Fitting an antibody to a UTRA domain from Streptomyces

A surface that mixes charged and greasy side chains is an awkward thing to bind. Covering the greasy ones is favorable, but each polar group stripped of water needs a new partner. Our target, a UTRA domain-containing protein from Streptomyces, poses this problem with a helix rich in glutamate and arginine beside a partly hydrophobic strand.

The target sequence: MHLGHVGVRVVEDVTAQIPREEERERLRLGAGEPVLRLTRTAYDAGDRPIQADVMLMPAGRQQLRYEIRLGPSQRG

The starting antibody Fv: VH: EVQLVESGAEVKKPGASVKVSCKASGYTFTNYDITWVRQAPGQGLEWMGWIDPNNGDTNYAQRLQGRVTMTTDTSTSTAYMELRSLRSDDTAVYYCARDNGFFLIYSPSWEHPWGQGTLVTVSS VL: DIQMTQSPSSLSASVGDRVTITCRASQSVYEWLNWYQQKPGKAPKLLISAASILQSGVPSRFSGSGSGTDFTLTISSLQPDDFATYYCQQDYKRPWTFGQGTKLEIK

Folding the sequences together gives this model.
Amino acid sequence: MHLGHVGVRVVEDVTAQIPREEERERLRLGAGEPVLRLTRTAYDAGDRPIQADVMLMPAGRQQLRYEIRLGPSQRG
Amino acid sequence: EVQLVESGAEVKKPGASVKVSCKASGYTFTNYDITWVRQAPGQGLEWMGWIDPNNGDTNYAQRLQGRVTMTTDTSTSTAYMELRSLRSDDTAVYYCARDNGFFLIYSPSWEHPWGQGTLVTVSS
Amino acid sequence: DIQMTQSPSSLSASVGDRVTITCRASQSVYEWLNWYQQKPGKAPKLLISAASILQSGVPSRFSGSGSGTDFTLTISSLQPDDFATYYCQQDYKRPWTFGQGTKLEIK
Repeated sequence: MHLGHVGVRVVEDVTAQIPREEERERLRLGAGEPVLRLTRTAYDAGDRPIQADVMLMPAGRQQLRYEIRLGPSQRG
Repeated sequence: EVQLVESGAEVKKPGASVKVSCKASGYTFTNYDITWVRQAPGQGLEWMGWIDPNNGDTNYAQRLQGRVTMTTDTSTSTAYMELRSLRSDDTAVYYCARDNGFFLIYSPSWEHPWGQGTLVTVSS
Repeated sequence: DIQMTQSPSSLSASVGDRVTITCRASQSVYEWLNWYQQKPGKAPKLLISAASILQSGVPSRFSGSGSGTDFTLTISSLQPDDFATYYCQQDYKRPWTFGQGTKLEIK
């Protein structure tokens, strides 16, 4: 449980890596198949990390999509 | 909300078949395997097998090989488990559960849904 | 198949007791060991994933430890809601297997 604060900001870091052999076996990966490591960190209003999640996923089977809207909201 | 909702309880005679459904909602159905687990009265949990809804691949417990078929219908986000040639010792609660087959997850908040269970009673 | 052996099979304890349940795998499952709680008529509920990651909404009196072949679930101060059956389950290799269960009863 958090110290009573909820997350106000989330940062996701995505890194490509070569998996450990036991990770390859657990994920049923082919030889030489890389993984994406996604780390999601939530921060409270004081910029303190309050939760971190780690996911490994097959790089060849996943697509990460980000959409950013531009225009009037930049001035608001 | 991530949910798995199973079909209702069934009473069967020996030799019959049963097909239990498991409807998924709240997530992308084809991204996760569906695992089936059963529990006879007063007994522990017995893994039955899994199905990958993305490609239809299955893996069954060896002692059930030849009697069980797992399928999915991706248009309705529903998994099915059919058990044939029922015997009295197949009386159990049958659960579906989402597993992380494509993912390795280290998170305190990642959902691990199970269906509510389907009682199948096999009696003469 | 990787066999999972729990100890004890059953346990009587009082509210406030510290309870420890162990699970041994027949070969290394590294950190990929889960703990479930099951109450009568209900589906199993995941308490701990990856040996030690306490799931959201699970009381902090629950903790898990271990790696490789030997794992422990601890309840630091038993509460009335904790009387249930507990299962370990490895998810390193298929078929994924469960321990035989530990029934925790009120003394």

Antibody residues are marked HC (heavy chain) or LC (light chain) and numbered sequentially along each chain; unmarked residues are the target's. Every structure and every verdict on binding here comes from prediction, with nothing measured.

At the start, the HC CDR3 loop runs along the strand from Gln51 to Met57, while the LC faces the helix around Glu22 to Arg26. Each round modifies the best design so far and is compared with it.

1. Problem: HC Asp33 forms a salt bridge with Arg28, HC Tyr106 rests on Val54 and bonds to its backbone, and LC Tyr92 touches Glu22 and hydrogen-bonds to Glu25. What follows from HC Asp33 to Leu, HC Tyr106 to Ile and LC Tyr92 to Gln? Solution: The variant ranks far lower. It has no reliable placement on the target, and the blame cannot be divided among the substitutions.

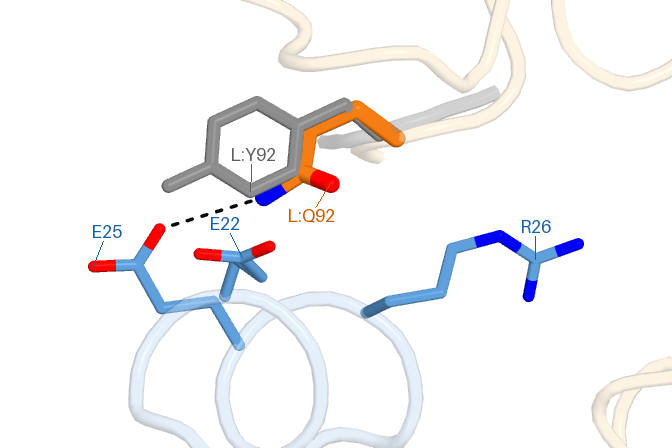
LC Tyr92 to Gln near Glu22, Glu25 and Arg26, with the old side chain gray, the new one orange and target residues blue. Here and below, any dashes link polar atoms that lie close in one sampled model; the description keeps to bonds found in a majority of the models.

2. Problem: What does HC Tyr106 to Leu do alone, at the residue that lies against Val54 and pairs with its backbone? Solution: The modelled interface deteriorates sharply, leaving no trustworthy pose. Leucine has the same backbone groups, so the tyrosine side chain probably helps seat the loop on the strand.

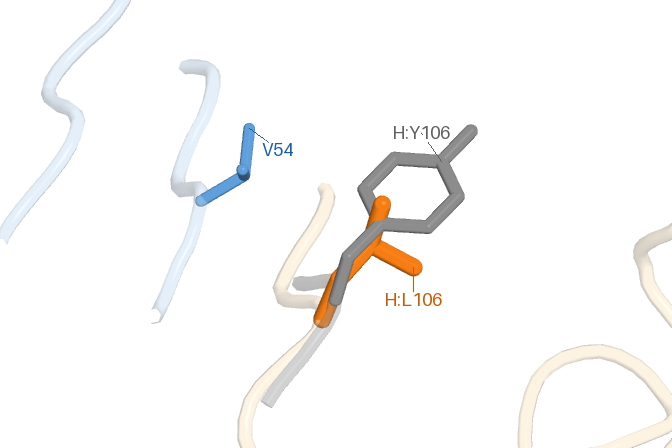
HC Tyr106 to Leu beside Val54.

3. Problem: HC Asn100 grazes Arg26, HC Ser109 hydrogen-bonds to Gln51, and LC Tyr30 leans on Glu22. How do HC Asn100 to Asp, HC Ser109 to Leu and LC Tyr30 to Glu fare together? Solution: They underperform badly in silico, with the binding geometry uncertain. Removing a hydroxyl near Gln51 and putting an acid near Glu22 are both plausible costs, though neither is isolated.

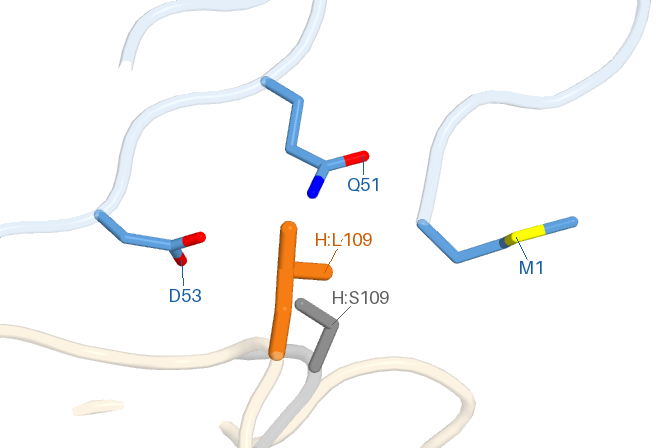
HC Ser109 to Leu with Met1, Gln51 and Asp53.

4. Problem: LC Glu31 makes a salt bridge with Arg20. What happens with LC Glu31 to Tyr? Solution: This design ranks much lower. The tyrosine hydrogen-bonds to Arg20, but the charge pairing is gone, and neighboring LC Trp32 loses its hold on Glu22 and Glu23. The bulkier residue may disturb how this loop meets the helix.

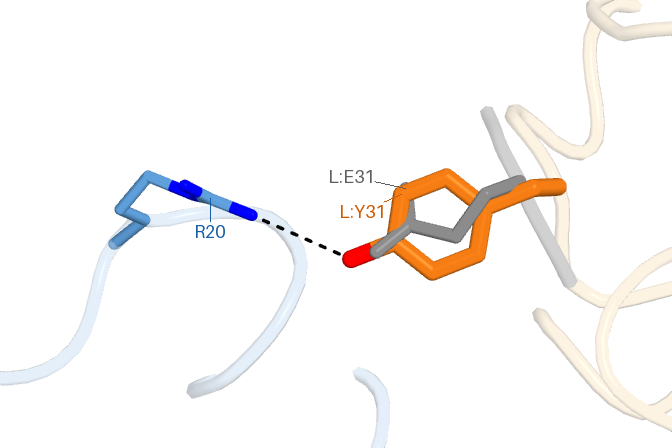
LC Glu31 to Tyr next to Arg20.

5. Problem: HC Gly101 skims Arg26, Leu27 and Arg28, LC Tyr30 contacts Glu22, and LC Glu31 pairs with Arg20. Where do HC Gly101 to Asp, LC Tyr30 to Ser and LC Glu31 to Lys lead? Solution: The modelled interface deteriorates. HC Asp101 hydrogen-bonds to Gln62 and LC Ser30 to Glu22, but LC Lys31 finds no stable partner. HC CDR3 also rearranges its contacts, with HC Leu104 leaving Leu27. The new bonds apparently fail to offset the losses.

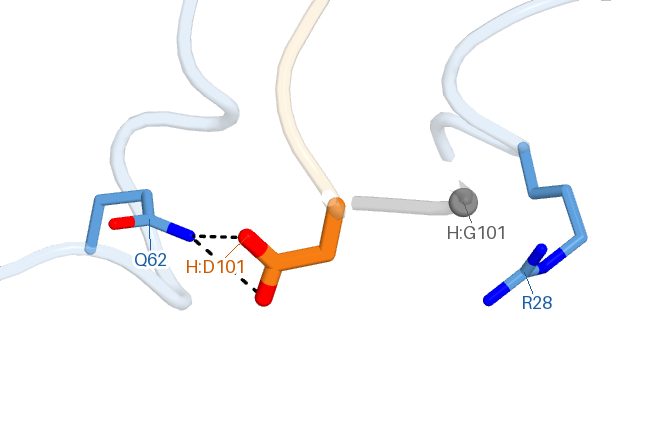
HC Gly101 to Asp with Arg28 and Gln62.

6. Problem: HC Phe102 only brushes Leu27, Arg28, Leu56 to Pro58, and Arg61. What comes of HC Phe102 to Asn? Solution: The variant outperforms the start in silico and becomes the best design so far. The asparagine also makes only glancing contacts, with Leu27, Arg28, Pro58 and Gln62, so these do not explain the gain. A small polar group may suit this spot better than a poorly buried ring.

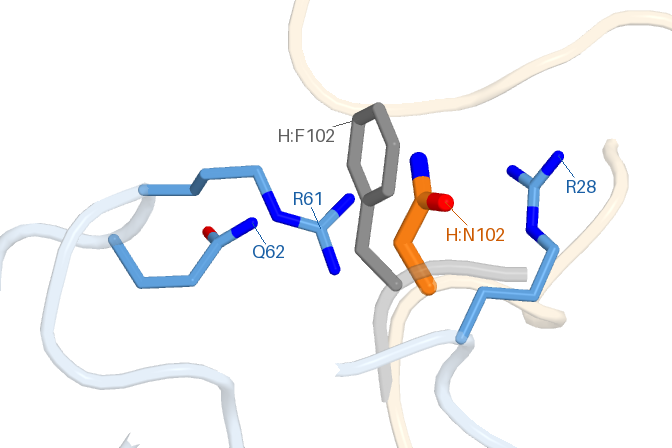
HC Phe102 to Asn among Arg28, Arg61 and Gln62.

7. Problem: LC Tyr92 now hydrogen-bonds to Glu25 and lies against Arg26. What is the effect of LC Tyr92 to Leu? Solution: It ranks lower. Leucine nestles against both residues but cannot make the hydrogen bond, and HC Phe103 loses its backbone bond to Arg26. Tyrosine probably fits because it supplies both a broad surface and a polar tip.

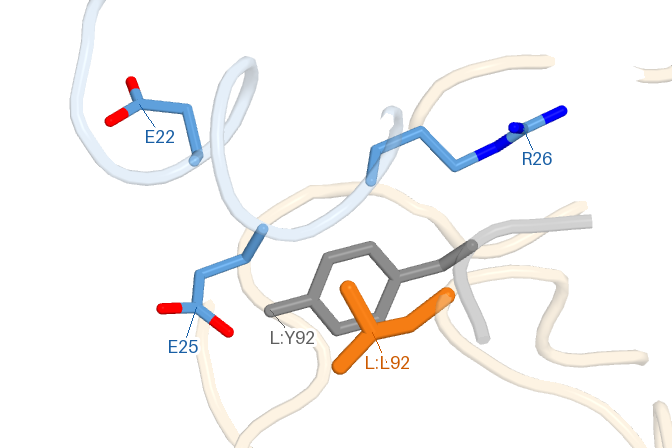
LC Tyr92 to Leu near Glu22, Glu25 and Arg26.

8. Problem: HC Tyr106 still covers Val54 and bonds to its backbone. How does HC Tyr106 to His compare? Solution: It underperforms by a wide margin in silico. The backbone bond survives, but the side-chain contact with Val54 disappears. Gains elsewhere, including a salt bridge from HC Asp33 to Arg28, do not compensate. Taken with round 2, this suggests that neither a smaller polar ring nor an aliphatic group replaces tyrosine's large, flat face.

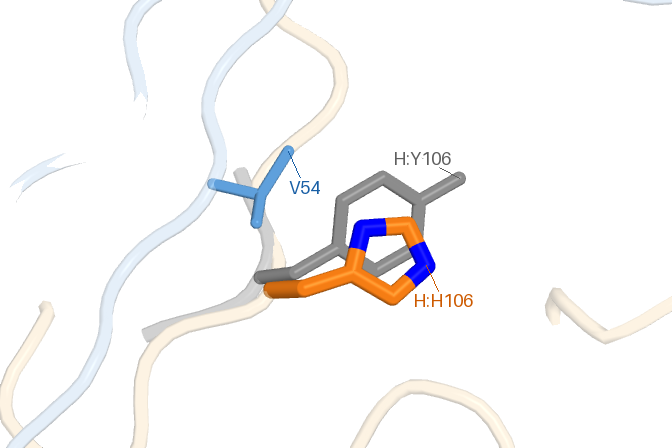
HC Tyr106 to His beside Val54.

9. Problem: HC Ser109 hydrogen-bonds to Gln51. Does HC Ser109 to Thr change anything? Solution: The ranking is essentially unchanged, and serine stays. Threonine makes the same bond, so its extra methyl group seems to be tolerated without adding anything.

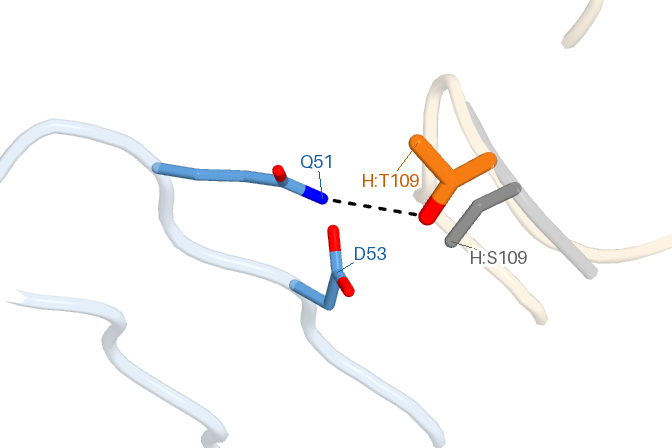
HC Ser109 to Thr with Gln51 and Asp53.

10. Problem: HC Tyr106 engages Val54, HC Ser109 bonds to Gln51, and LC Tyr92 meets Glu25 and Arg26. What about combining HC Tyr106 to Ile, HC Ser109 to Thr and LC Tyr92 to Leu? Solution: The modelled interface deteriorates severely. HC Ile106 keeps only the backbone bond to Val54, HC Thr109 reaches Asp53 as well as Gln51, and LC Leu92 lacks the bond to Glu25. Since threonine alone is neutral and leucine alone costs less, the loss of HC Tyr106 likely contributes.

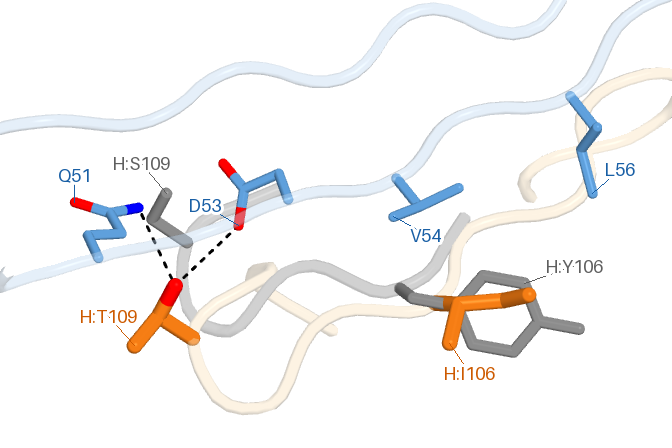
HC Tyr106 to Ile and HC Ser109 to Thr along Gln51, Asp53, Val54 and Leu56.

11. Problem: HC Gly101 and HC Phe103 make backbone bonds to Arg26, and the latter also touches Met55, Met57 and Gln62. HC Leu104 sits among Glu23, Arg26, Leu27 and Leu56, pairing with the Leu56 backbone. What results from HC Gly101 to Ala, HC Phe103 to Ile and HC Leu104 to Ile? Solution: The modelled interface improves, and all three substitutions carry forward. HC Ala101 adds a backbone bond to Arg28, HC Ile103 gives up only Gln62, and HC Ile104 retains leucine's contacts. Alanine restricts backbone freedom and isoleucine favors extended conformations, so the loop may be better organized, but no single substitution can take the credit.

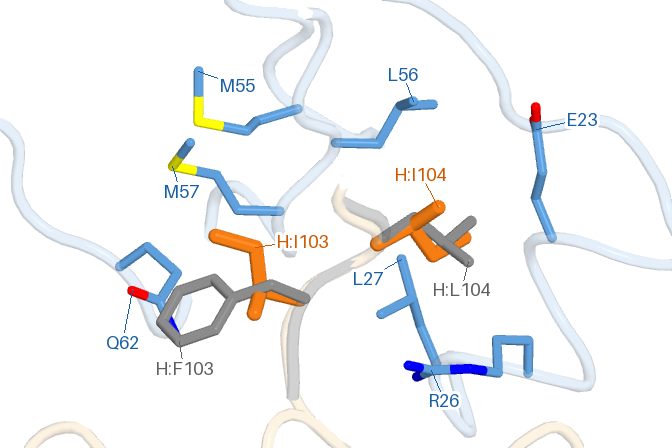
HC Phe103 to Ile and HC Leu104 to Ile amid Arg26, Leu27, Met55, Leu56 and Met57.

12. Problem: HC Pro108 rests against Gln51, LC Trp32 spans Glu22, Glu23 and Arg26, and LC Tyr92 contacts Glu25 and Arg26. How does the design respond to HC Pro108 to Val, LC Trp32 to Ser and LC Tyr92 to Asn? Solution: It ranks far lower and cannot be placed with confidence. Stripping two aromatic rings from the helix is a plausible cause, though the proline change may matter too.

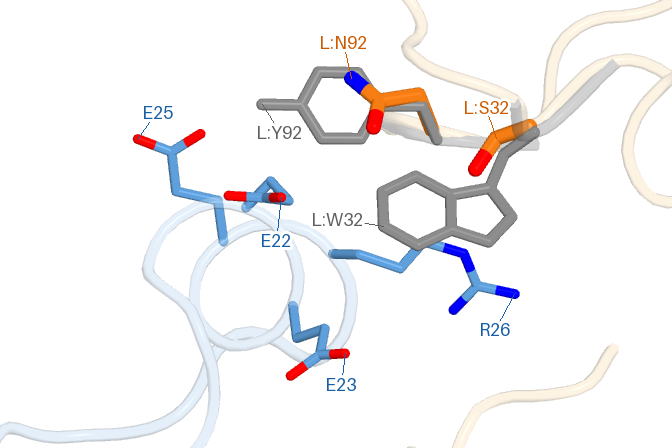
LC Tyr92 to Asn and LC Trp32 to Ser, overlaid on the earlier design's pose, with Glu22, Glu23, Glu25 and Arg26.

13. Problem: HC Ile104 bridges the helix and Leu56, HC Pro108 touches Gln51, and LC Trp32 covers Glu22, Glu23 and Arg26. What do HC Ile104 to Trp, HC Pro108 to His and LC Trp32 to Arg bring? Solution: Together they underperform heavily in silico, yielding no dependable complex. Tryptophan may be too large for the space isoleucine fills, but any of the three could be responsible.

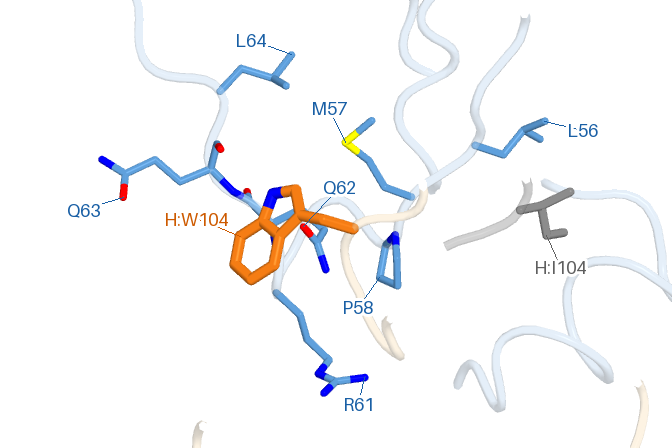
HC Ile104 to Trp, overlaid on the earlier design's pose, near Leu56, Met57, Pro58 and Arg61.

14. Problem: HC Pro108 contacts Gln51, LC Ser56 has no consistent target partner, and LC Asp91 makes a backbone bond to Arg26. What is the verdict on HC Pro108 to Leu, LC Ser56 to Ile and LC Asp91 to Gln? Solution: The trio ranks lower. HC Leu108 merely grazes Gln51 and Asp53, LC Ile56 stays out of contact, and LC Gln91 keeps the backbone bond. LC Trp96 gains contact with Arg26, while HC Ala101 loses its bond to Arg28. Losing proline's rigidity or the negative charge near Arg26 could each contribute.

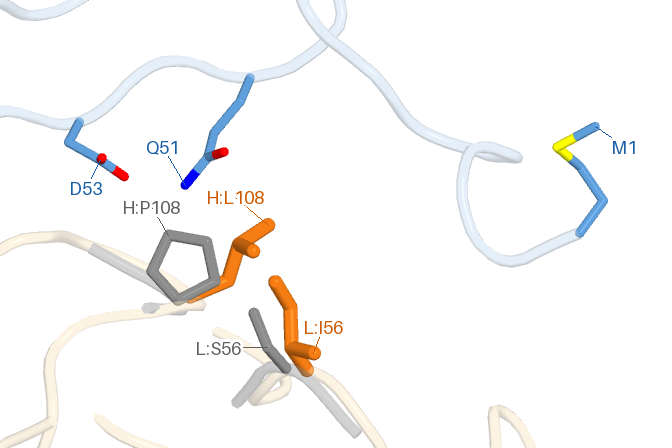
HC Pro108 to Leu and LC Ser56 to Ile, with Met1, Gln51 and Asp53.

15. Problem: The backbone of HC Ala101 bonds to Arg26 and Arg28. What does HC Ala101 to Met do? Solution: The modelled interface deteriorates. Methionine loses these bonds and only skims Leu27, Pro58, Arg61 and Gln62. HC Asn100 and HC Asn102 also lose their bonds to the arginines, although LC Asp91 gains a salt bridge with Arg26. A long side chain probably pushes this turn out of position.

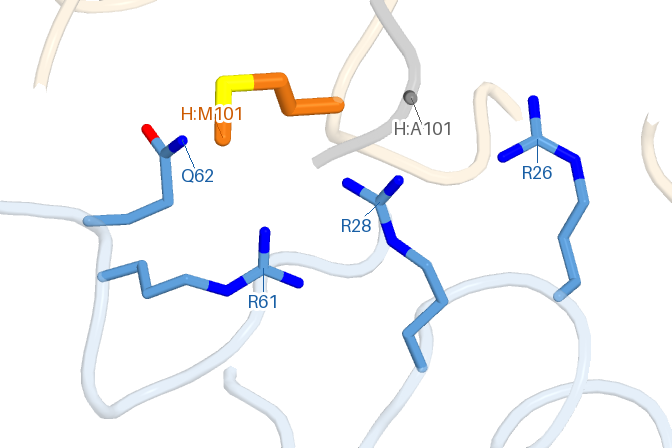
HC Ala101 to Met with Arg26, Arg28, Arg61 and Gln62.

The best design overall comes from round 11, combining HC Gly101 to Ala, HC Phe102 to Asn, HC Phe103 to Ile and HC Leu104 to Ile. It ranks far higher than the start, with a confidently predicted interface.

Its sequence: VH: EVQLVESGAEVKKPGASVKVSCKASGYTFTNYDITWVRQAPGQGLEWMGWIDPNNGDTNYAQRLQGRVTMTTDTSTSTAYMELRSLRSDDTAVYYCARDNANIIIYSPSWEHPWGQGTLVTVSS VL: DIQMTQSPSSLSASVGDRVTITCRASQSVYEWLNWYQQKPGKAPKLLISAASILQSGVPSRFSGSGSGTDFTLTISSLQPDDFATYYCQQDYKRPWTFGQGTKLEIK

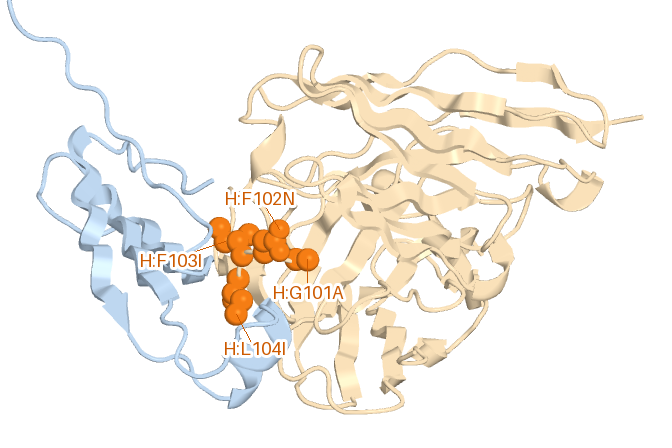
The whole final complex, with the target pale blue, the antibody pale orange and side chains that differ from the start as orange spheres.

For this target, the predictions favor an HC CDR3 that follows the strand, with backbone bonds from HC Ile104 to Leu56 and HC Tyr106 to Val54. Hydrophobic side chains at HC 103 to 105 and HC Trp110 cover the patch formed by Leu27 and Met55 to Met57. Toward the strand's polar end, HC Ser107 bonds to Asp53, HC Pro108 rests on Gln51, and either serine or threonine at HC 109 bonds to Gln51.

Near Arg26 and Arg28, the predictions favor a small residue at HC 101 and a polar one at HC 102, in a turn that hydrogen-bonds to the arginines. The helix is met by aromatics: LC Tyr30, LC Trp32 and LC Tyr92, which also bonds to Glu25.

The clearest things to avoid are replacing HC Tyr106, lengthening HC 101 and putting leucine at LC 92. Tyrosine at LC 31 is also predicted to be costly, even though the final model does without the original salt bridge to Arg20.